# Fitting a minibinder to an acyl carrier protein

The surface this binder covers is mostly helical, with leucine, valine and methionine side chains lying among aspartates and glutamates. It belongs to an acyl carrier protein from Actinomycetota, and the binder is a helical miniprotein of 80 residues.

Target sequence: MDDAKAFEQFKECAVKVLGVSPDKVVMEANFAEDLDADSLDIVELVMELEDSFSIKVEESELEGVDTVGGAFNLVKGKIA

Starting binder: SRRRLRRLVEAALATDDPAERERLLERVLAGFEEPEDAVRAVRRVLLDAIARGRPGATEFQVKRRFLTLVREREREEAAQ

The predicted pose of the binder on its target:
């Protein structure tokens, strides 16, 4: 899947779950600081991404994932 | 009651038995007419437990399972 198309699909998930403007969903955005997302929001986003991309994410893979870019790179690593 | 909600969520966090966890989370959800009210109430209890420094070994699993049950109920209501 093309990276640009994958990011747009990721952004749709983030907008849907987090209720944020698409313009705020950029690679450097911090989930807590920039998108006002808490730990429950992050789990909900992960569940949406799993459904959207047909992937499975383990809890240990979320360690240190604080930004949109971190989450997107995680997703990309799983859709190969 | 709020005290009952707290006890149910804390019991779900404390148990290692997936079947018992499921039953407890279903009781939590049954106490609310609207799924979004259940999510808000559970969020408060989970964030409070994190703030008290409780071990989070099952925290991800509880969040994930609870949100799965919420989504199932939302789908059932939308199908009516």

All structures and outcomes here are computed predictions rather than measurements, and real binding may differ.

The target's hydrophobic patch includes L40, V43, M47 and L62. The starting binder meets this face with R43 from helix 3 and with F60, K63, R64, L67 and R71 from helix 4. Each mutant is built from, and compared with, the best design so far, called the incumbent.

## 1. R43H

After R43H, does the binder hold the target more or less avidly? Less avidly, the prediction says. The arginine lies against target D38 and L40 and forms salt bridges with D38 and D41. The mutant cannot be placed reliably, but a shorter, mostly neutral histidine probably suits these acids poorly.

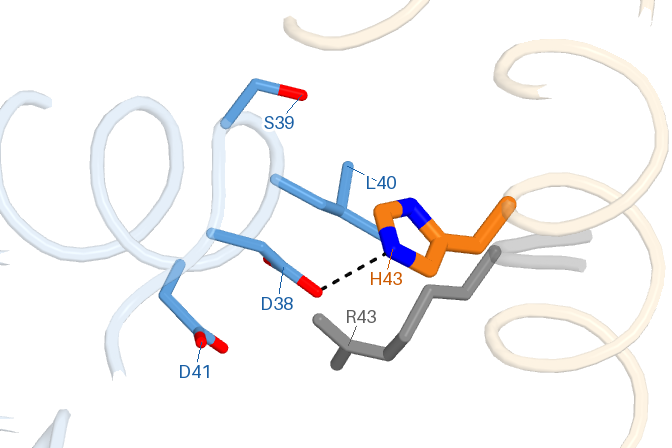
R43H beside target D38, S39, L40 and D41, with the old side chain gray, the new one orange and target residues blue. Only one of the repeated predictions is pictured each time, with dashes for its possible hydrogen bonds; the text goes by what most predictions agree on, which may be fewer bonds.

## 2. K63R and R75H

With K63R and R75H, would you call the binder stronger or weaker? Weaker, as modelled. Binder K63 hydrogen-bonds to target S39 and rests on L40 and V43, while R75, farther along helix 4, only grazes target D51. The new binding geometry is uncertain, and neither mutation can be singled out.

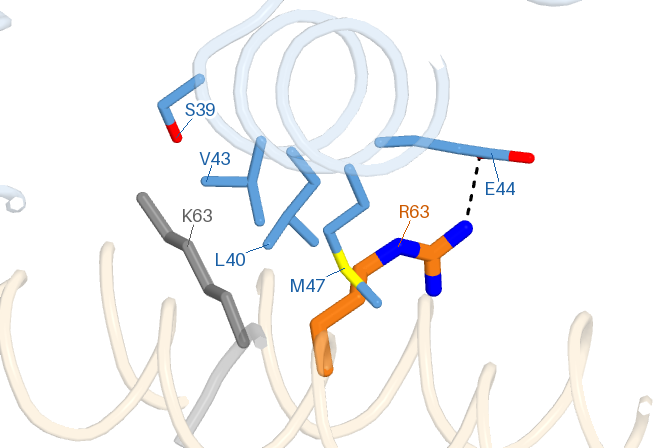
K63R near target S39, L40, V43 and E44.

## 3. K63Y

Does K63Y make this a weaker binder? No, it is predicted to be far stronger, and it becomes the incumbent. Tyrosine gives up the hydrogen bond to target S39 but stays on L40 and V43, where an aromatic ring plausibly fits better than a charged lysine.

The neighbors shift too. Binder L46 and L47 now reach target L40, and binder F60 meets target S39. Meanwhile, binder R43 loses its packing against target D38, and binder L67 leaves target L40 and V43.

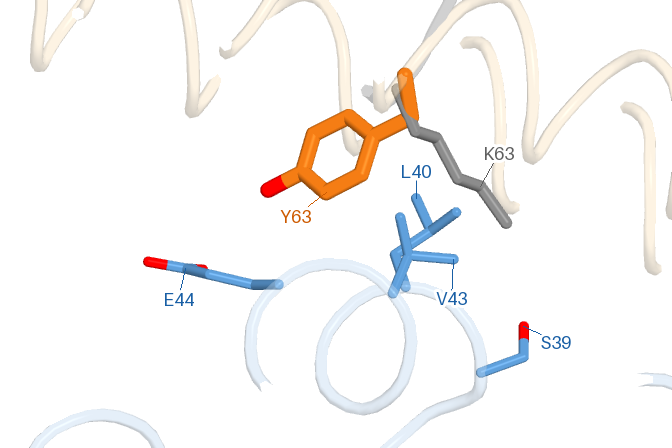
K63Y with target S39, L40, V43 and E44.

## 4. L47H and R64V

Do L47H and R64V strengthen or weaken the complex? They weaken it greatly in the prediction, leaving no dependable arrangement. Binder L47, on helix 3, covers target D38 and L40. Binder R64 lies against target M47, pairs with E50 and E59, and hydrogen-bonds to the V57 backbone. Histidine is more polar than leucine, and valine lacks arginine's reach and charge, so either could be responsible.

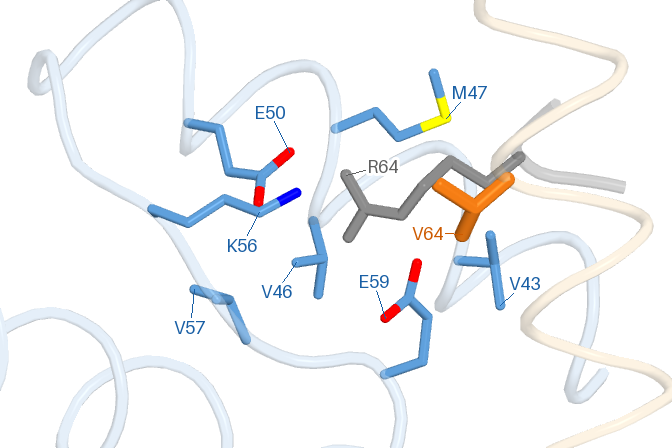
R64V amid target M47, E50, V57 and E59.

## 5. R64F

After R64F, is binding more or less avid? Much less avid, by the computed result. Phenylalanine nestles against target V43, M47, E59 and L62, but arginine's salt bridges and backbone hydrogen bond disappear. Elsewhere, binder R43 and Y63 pick up target E44, and binder F60 loses target E59. The added contacts apparently cannot repay the lost polar bonds.

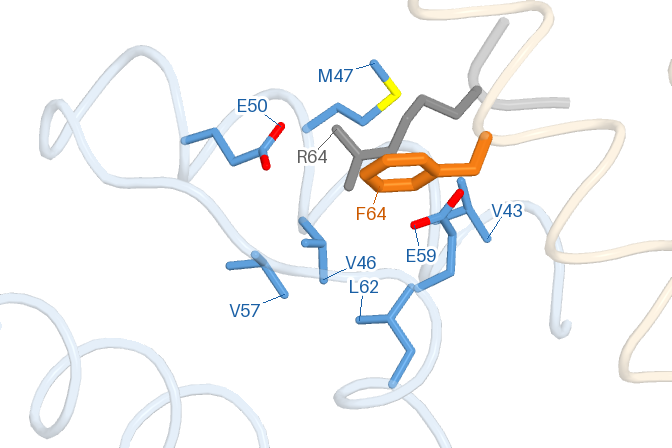
R64F among target V43, M47, E50, E59 and L62.

## 6. L47G and L67V

Would L47G with L67V give a stronger or weaker binder? A far weaker one is predicted. In the incumbent, L47 touches target D38 and L40, and L67 touches target E44 and M47. The mutant's placement is unreliable, but trimming both leucines probably removes useful packing, and glycine may also loosen helix 3.

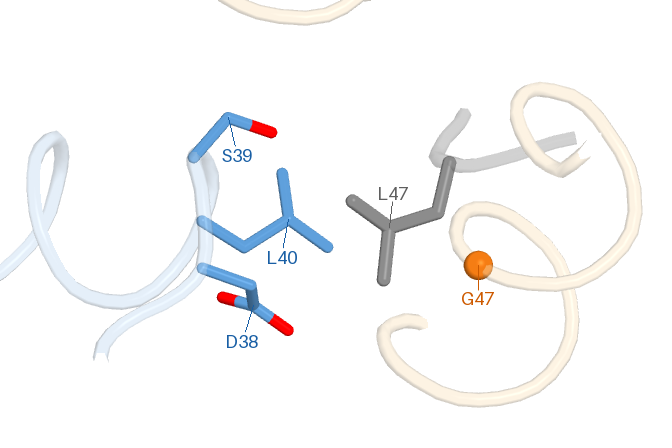
L47G next to target D38, S39 and L40.

## 7. R64N and R71T

Do R64N and R71T make the binder weaker? Yes, much weaker in the model, with no clear way of docking. Binder R64 forms salt bridges with target E50 and E59, and binder R71 with target E48 and D51. Short, neutral replacements cannot supply those charge pairs, though each mutation's share of the loss is unknown.

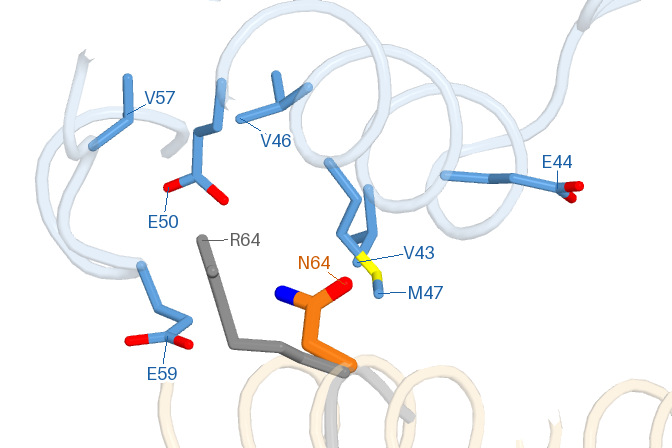
R64N, laid onto the incumbent's pose, near target M47, E50, V57 and E59.

## 8. R54V and E59I

Does combining R54V and E59I strengthen or weaken the complex? It strengthens the modelled complex, and both mutations carry forward. Binder position 54, in a loop, has no lasting target contact before or after. Position 59, on helix 4, goes from no steady contact to brushing target L40.

Elsewhere, binder I50 gains target L40, and binder R43 and Y63 bond with target E44. Binder L47, F60 and Q61 lose contacts with target D38, S39 and E59, respectively. The benefit may be indirect, and it cannot be assigned to either mutation.

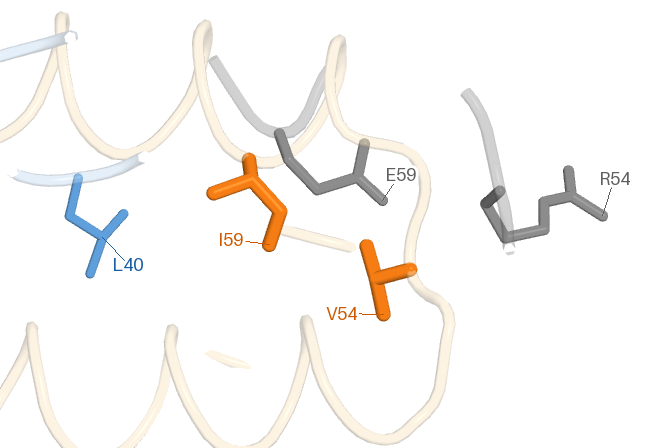
Binder mutations E59I and R54V with target L40.

## 9. L67K

With L67K in place, does the binder grip more or less avidly? Less avidly, the model suggests. Lysine touches target E44 and M47 just as leucine does, but forms no salt bridge. Binder I50 slips off target L40, while binder Q61 regains target E59. The contacts leave the cause unclear, although leucine may be the better partner for methionine.

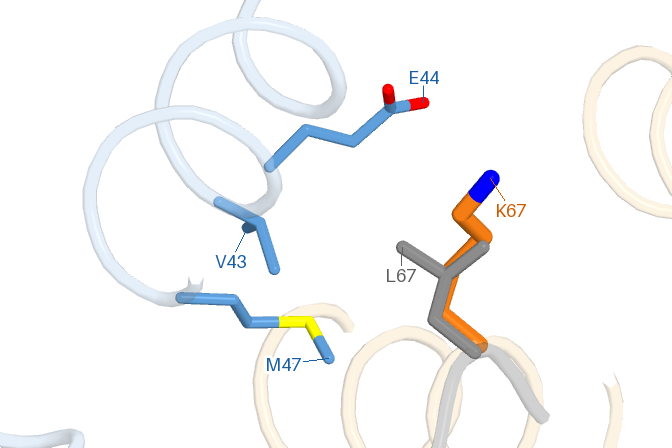
L67K facing target V43, E44 and M47.

## 10. R71N

If R71N were made, would you expect a stronger or weaker binder? Weaker, according to the prediction. Arginine lies along target M47, hydrogen-bonds to its backbone and pairs with E48 and D51. Asparagine merely skims M47, and a new contact between binder F60 and target V46 seems too little to compensate.

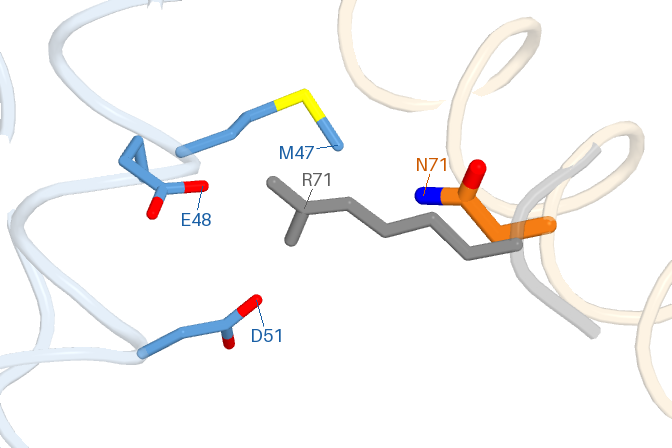
R71N opposite target M47, E48 and D51.

## 11. Y63H and R71K

Do Y63H and R71K weaken the binder? Yes, predicted binding falls sharply, and no trustworthy pose emerges. In the incumbent, Y63 covers target L40, V43 and E44 and hydrogen-bonds to E44. Histidine offers a smaller ring, while lysine at binder position 71 keeps the charge but changes its shape. This mutant alone cannot separate the effects.

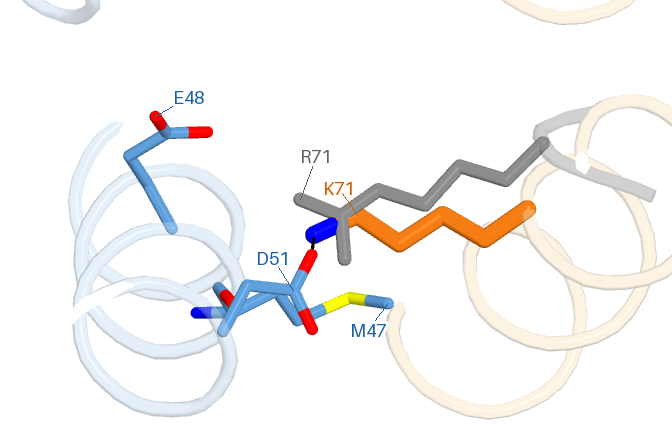
R71K in the double mutant, with target M47, E48 and D51.

## 12. R71K

Does R71K alone strengthen or weaken the complex? Neither, as computed, so the incumbent stays. Lysine loses the contacts with target M47 and E48 but keeps the salt bridge to D51, which appears to be enough. That points to Y63H as the likely main problem in the previous mutant.

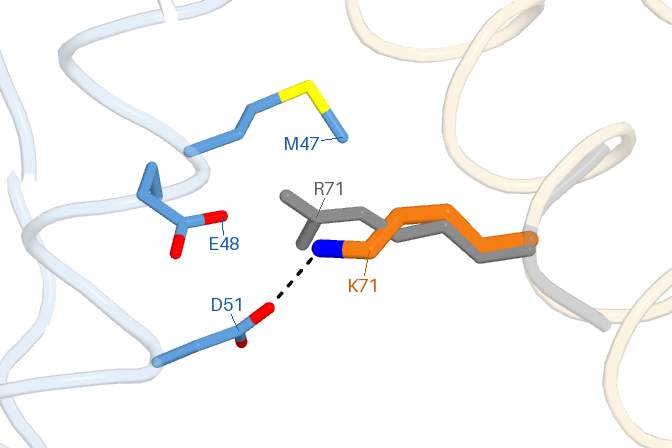
R71K alone, with target M47, E48 and D51.

## 13. A57Y and F60R

After A57Y and F60R, both on helix 4, is the target bound more or less avidly? Less avidly, in the model. Binder Y57 leans on target E59, which alanine hardly reaches. At binder position 60, arginine keeps target V43 and E59 and adds salt bridges to E59 and E63, but loses L62. Binder I50 also leaves target L40. The lost hydrophobic packing may outweigh the new charge pairs.

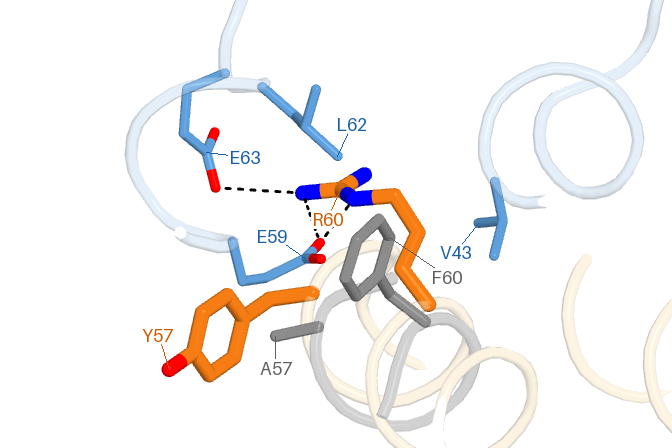
F60R and A57Y by target V43, E59, L62 and E63.

## 14. R7A and T68S

Would you call a binder carrying R7A and T68S stronger or weaker? Neither: predicted binding is comparable, and the incumbent remains. Binder position 7, on helix 1, makes no persistent target contact in either form. On helix 4, serine grazes target M47 just as threonine does.

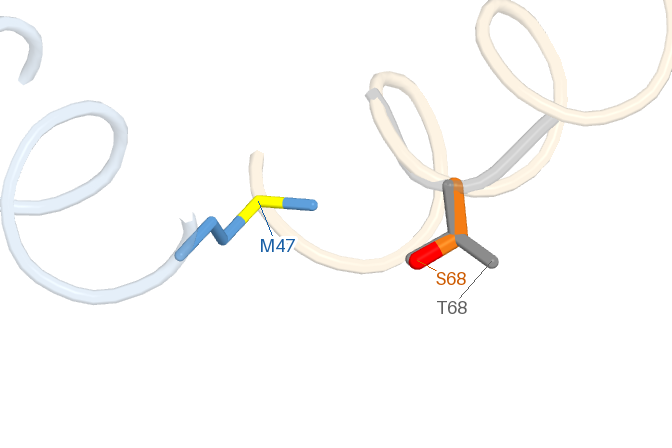
T68S near target M47.

## 15. A57Y

Does A57Y by itself make a weaker binder? No, computed binding is about the same, and the mutation is not kept. Tyrosine again turns a glancing touch on target E59 into fuller packing, without evident benefit. F60R is therefore the likely cause of the loss in mutant 13.

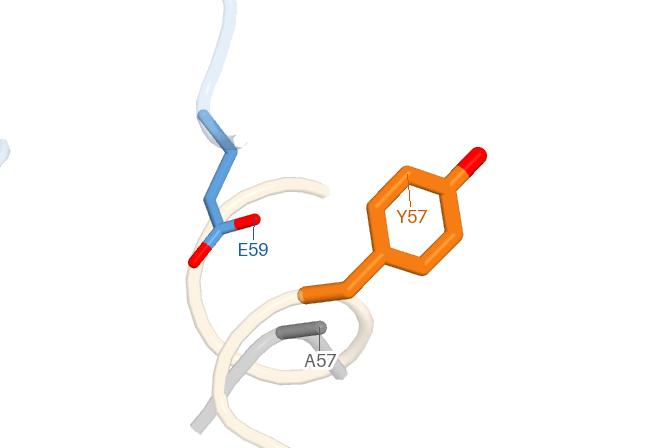
A57Y beside target E59.

## 16. R43K

Does R43K strengthen or weaken the complex? It is predicted to weaken it. The incumbent's arginine bridges target D38, D41 and E44 while resting on L40. Lysine keeps L40 and E44 but loses the aspartates. Arginine's broad, forked tip seems to span this acidic cluster in a way that lysine's amine cannot.

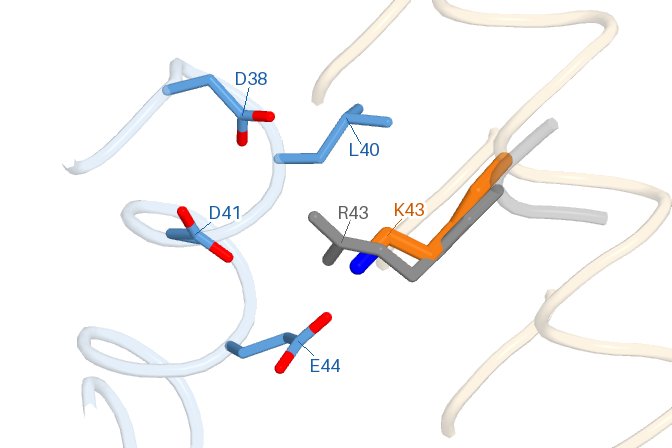
R43K among target D38, L40, D41 and E44.

## 17. I50E

After I50E, does the binder bind more or less avidly? More avidly, by prediction, making this the new incumbent. This helix 3 position trades packing on target L40 for a hydrogen bond to target S39. Adding an acid against an acidic protein looks unpromising, but the serine offers a local partner, and binder L46 and L47 still cover target L40. That may explain why the trade pays.

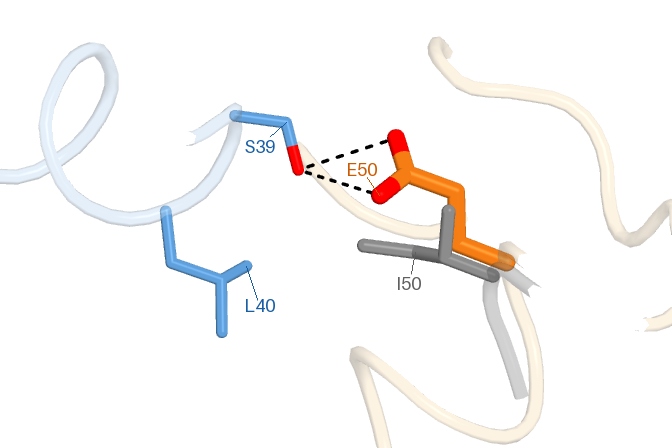
I50E with target S39 and L40.

## The best design

The best design carries I50E, R54V, E59I and K63Y. It is predicted to bind far better than the start, with a confidently modelled interface.

Final binder: SRRRLRRLVEAALATDDPAERERLLERVLAGFEEPEDAVRAVRRVLLDAEARGVPGATIFQVYRRFLTLVREREREEAAQ

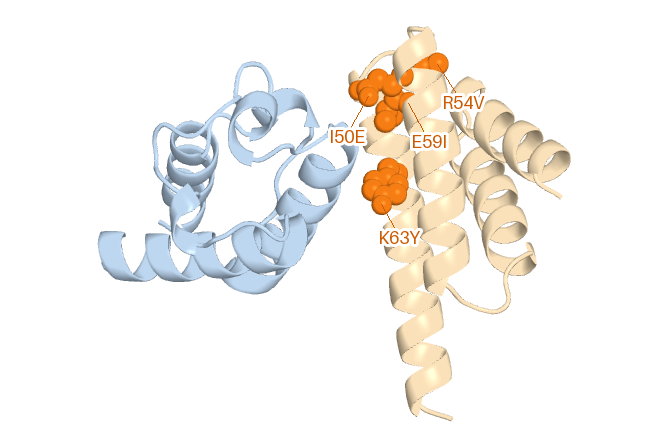
The final complex, with the target pale blue, the binder pale orange and side chains that differ from the start as orange spheres.

## What this target wants

The predictions favor hydrophobic cover for the target's hydrophobic patch. That means a binder tyrosine at 63 over target L40 and V43, with a hydrogen bond to E44, and a phenylalanine at 60 against target V43 and L62. Binder leucines at 46 and 47 cover target L40, and another at 67 meets target M47.

Around that patch, they favor polar side chains with reach. Binder R43 spans target D38, D41 and E44, and binder R64 engages target E50 and the V57 backbone. Either arginine or lysine at binder position 71 serves target D51, and a glutamate at binder position 50 suits target S39.

The modelled results argue against replacing the interface arginines with neutral residues, swapping binder R43 for lysine, or putting positive charge at binder positions 60, 63 or 67. Shrinking the interface leucines also looks risky, though that evidence comes from paired mutations. Acidic as this target is, positive charge appears to help where it meets the acids without displacing hydrophobic packing.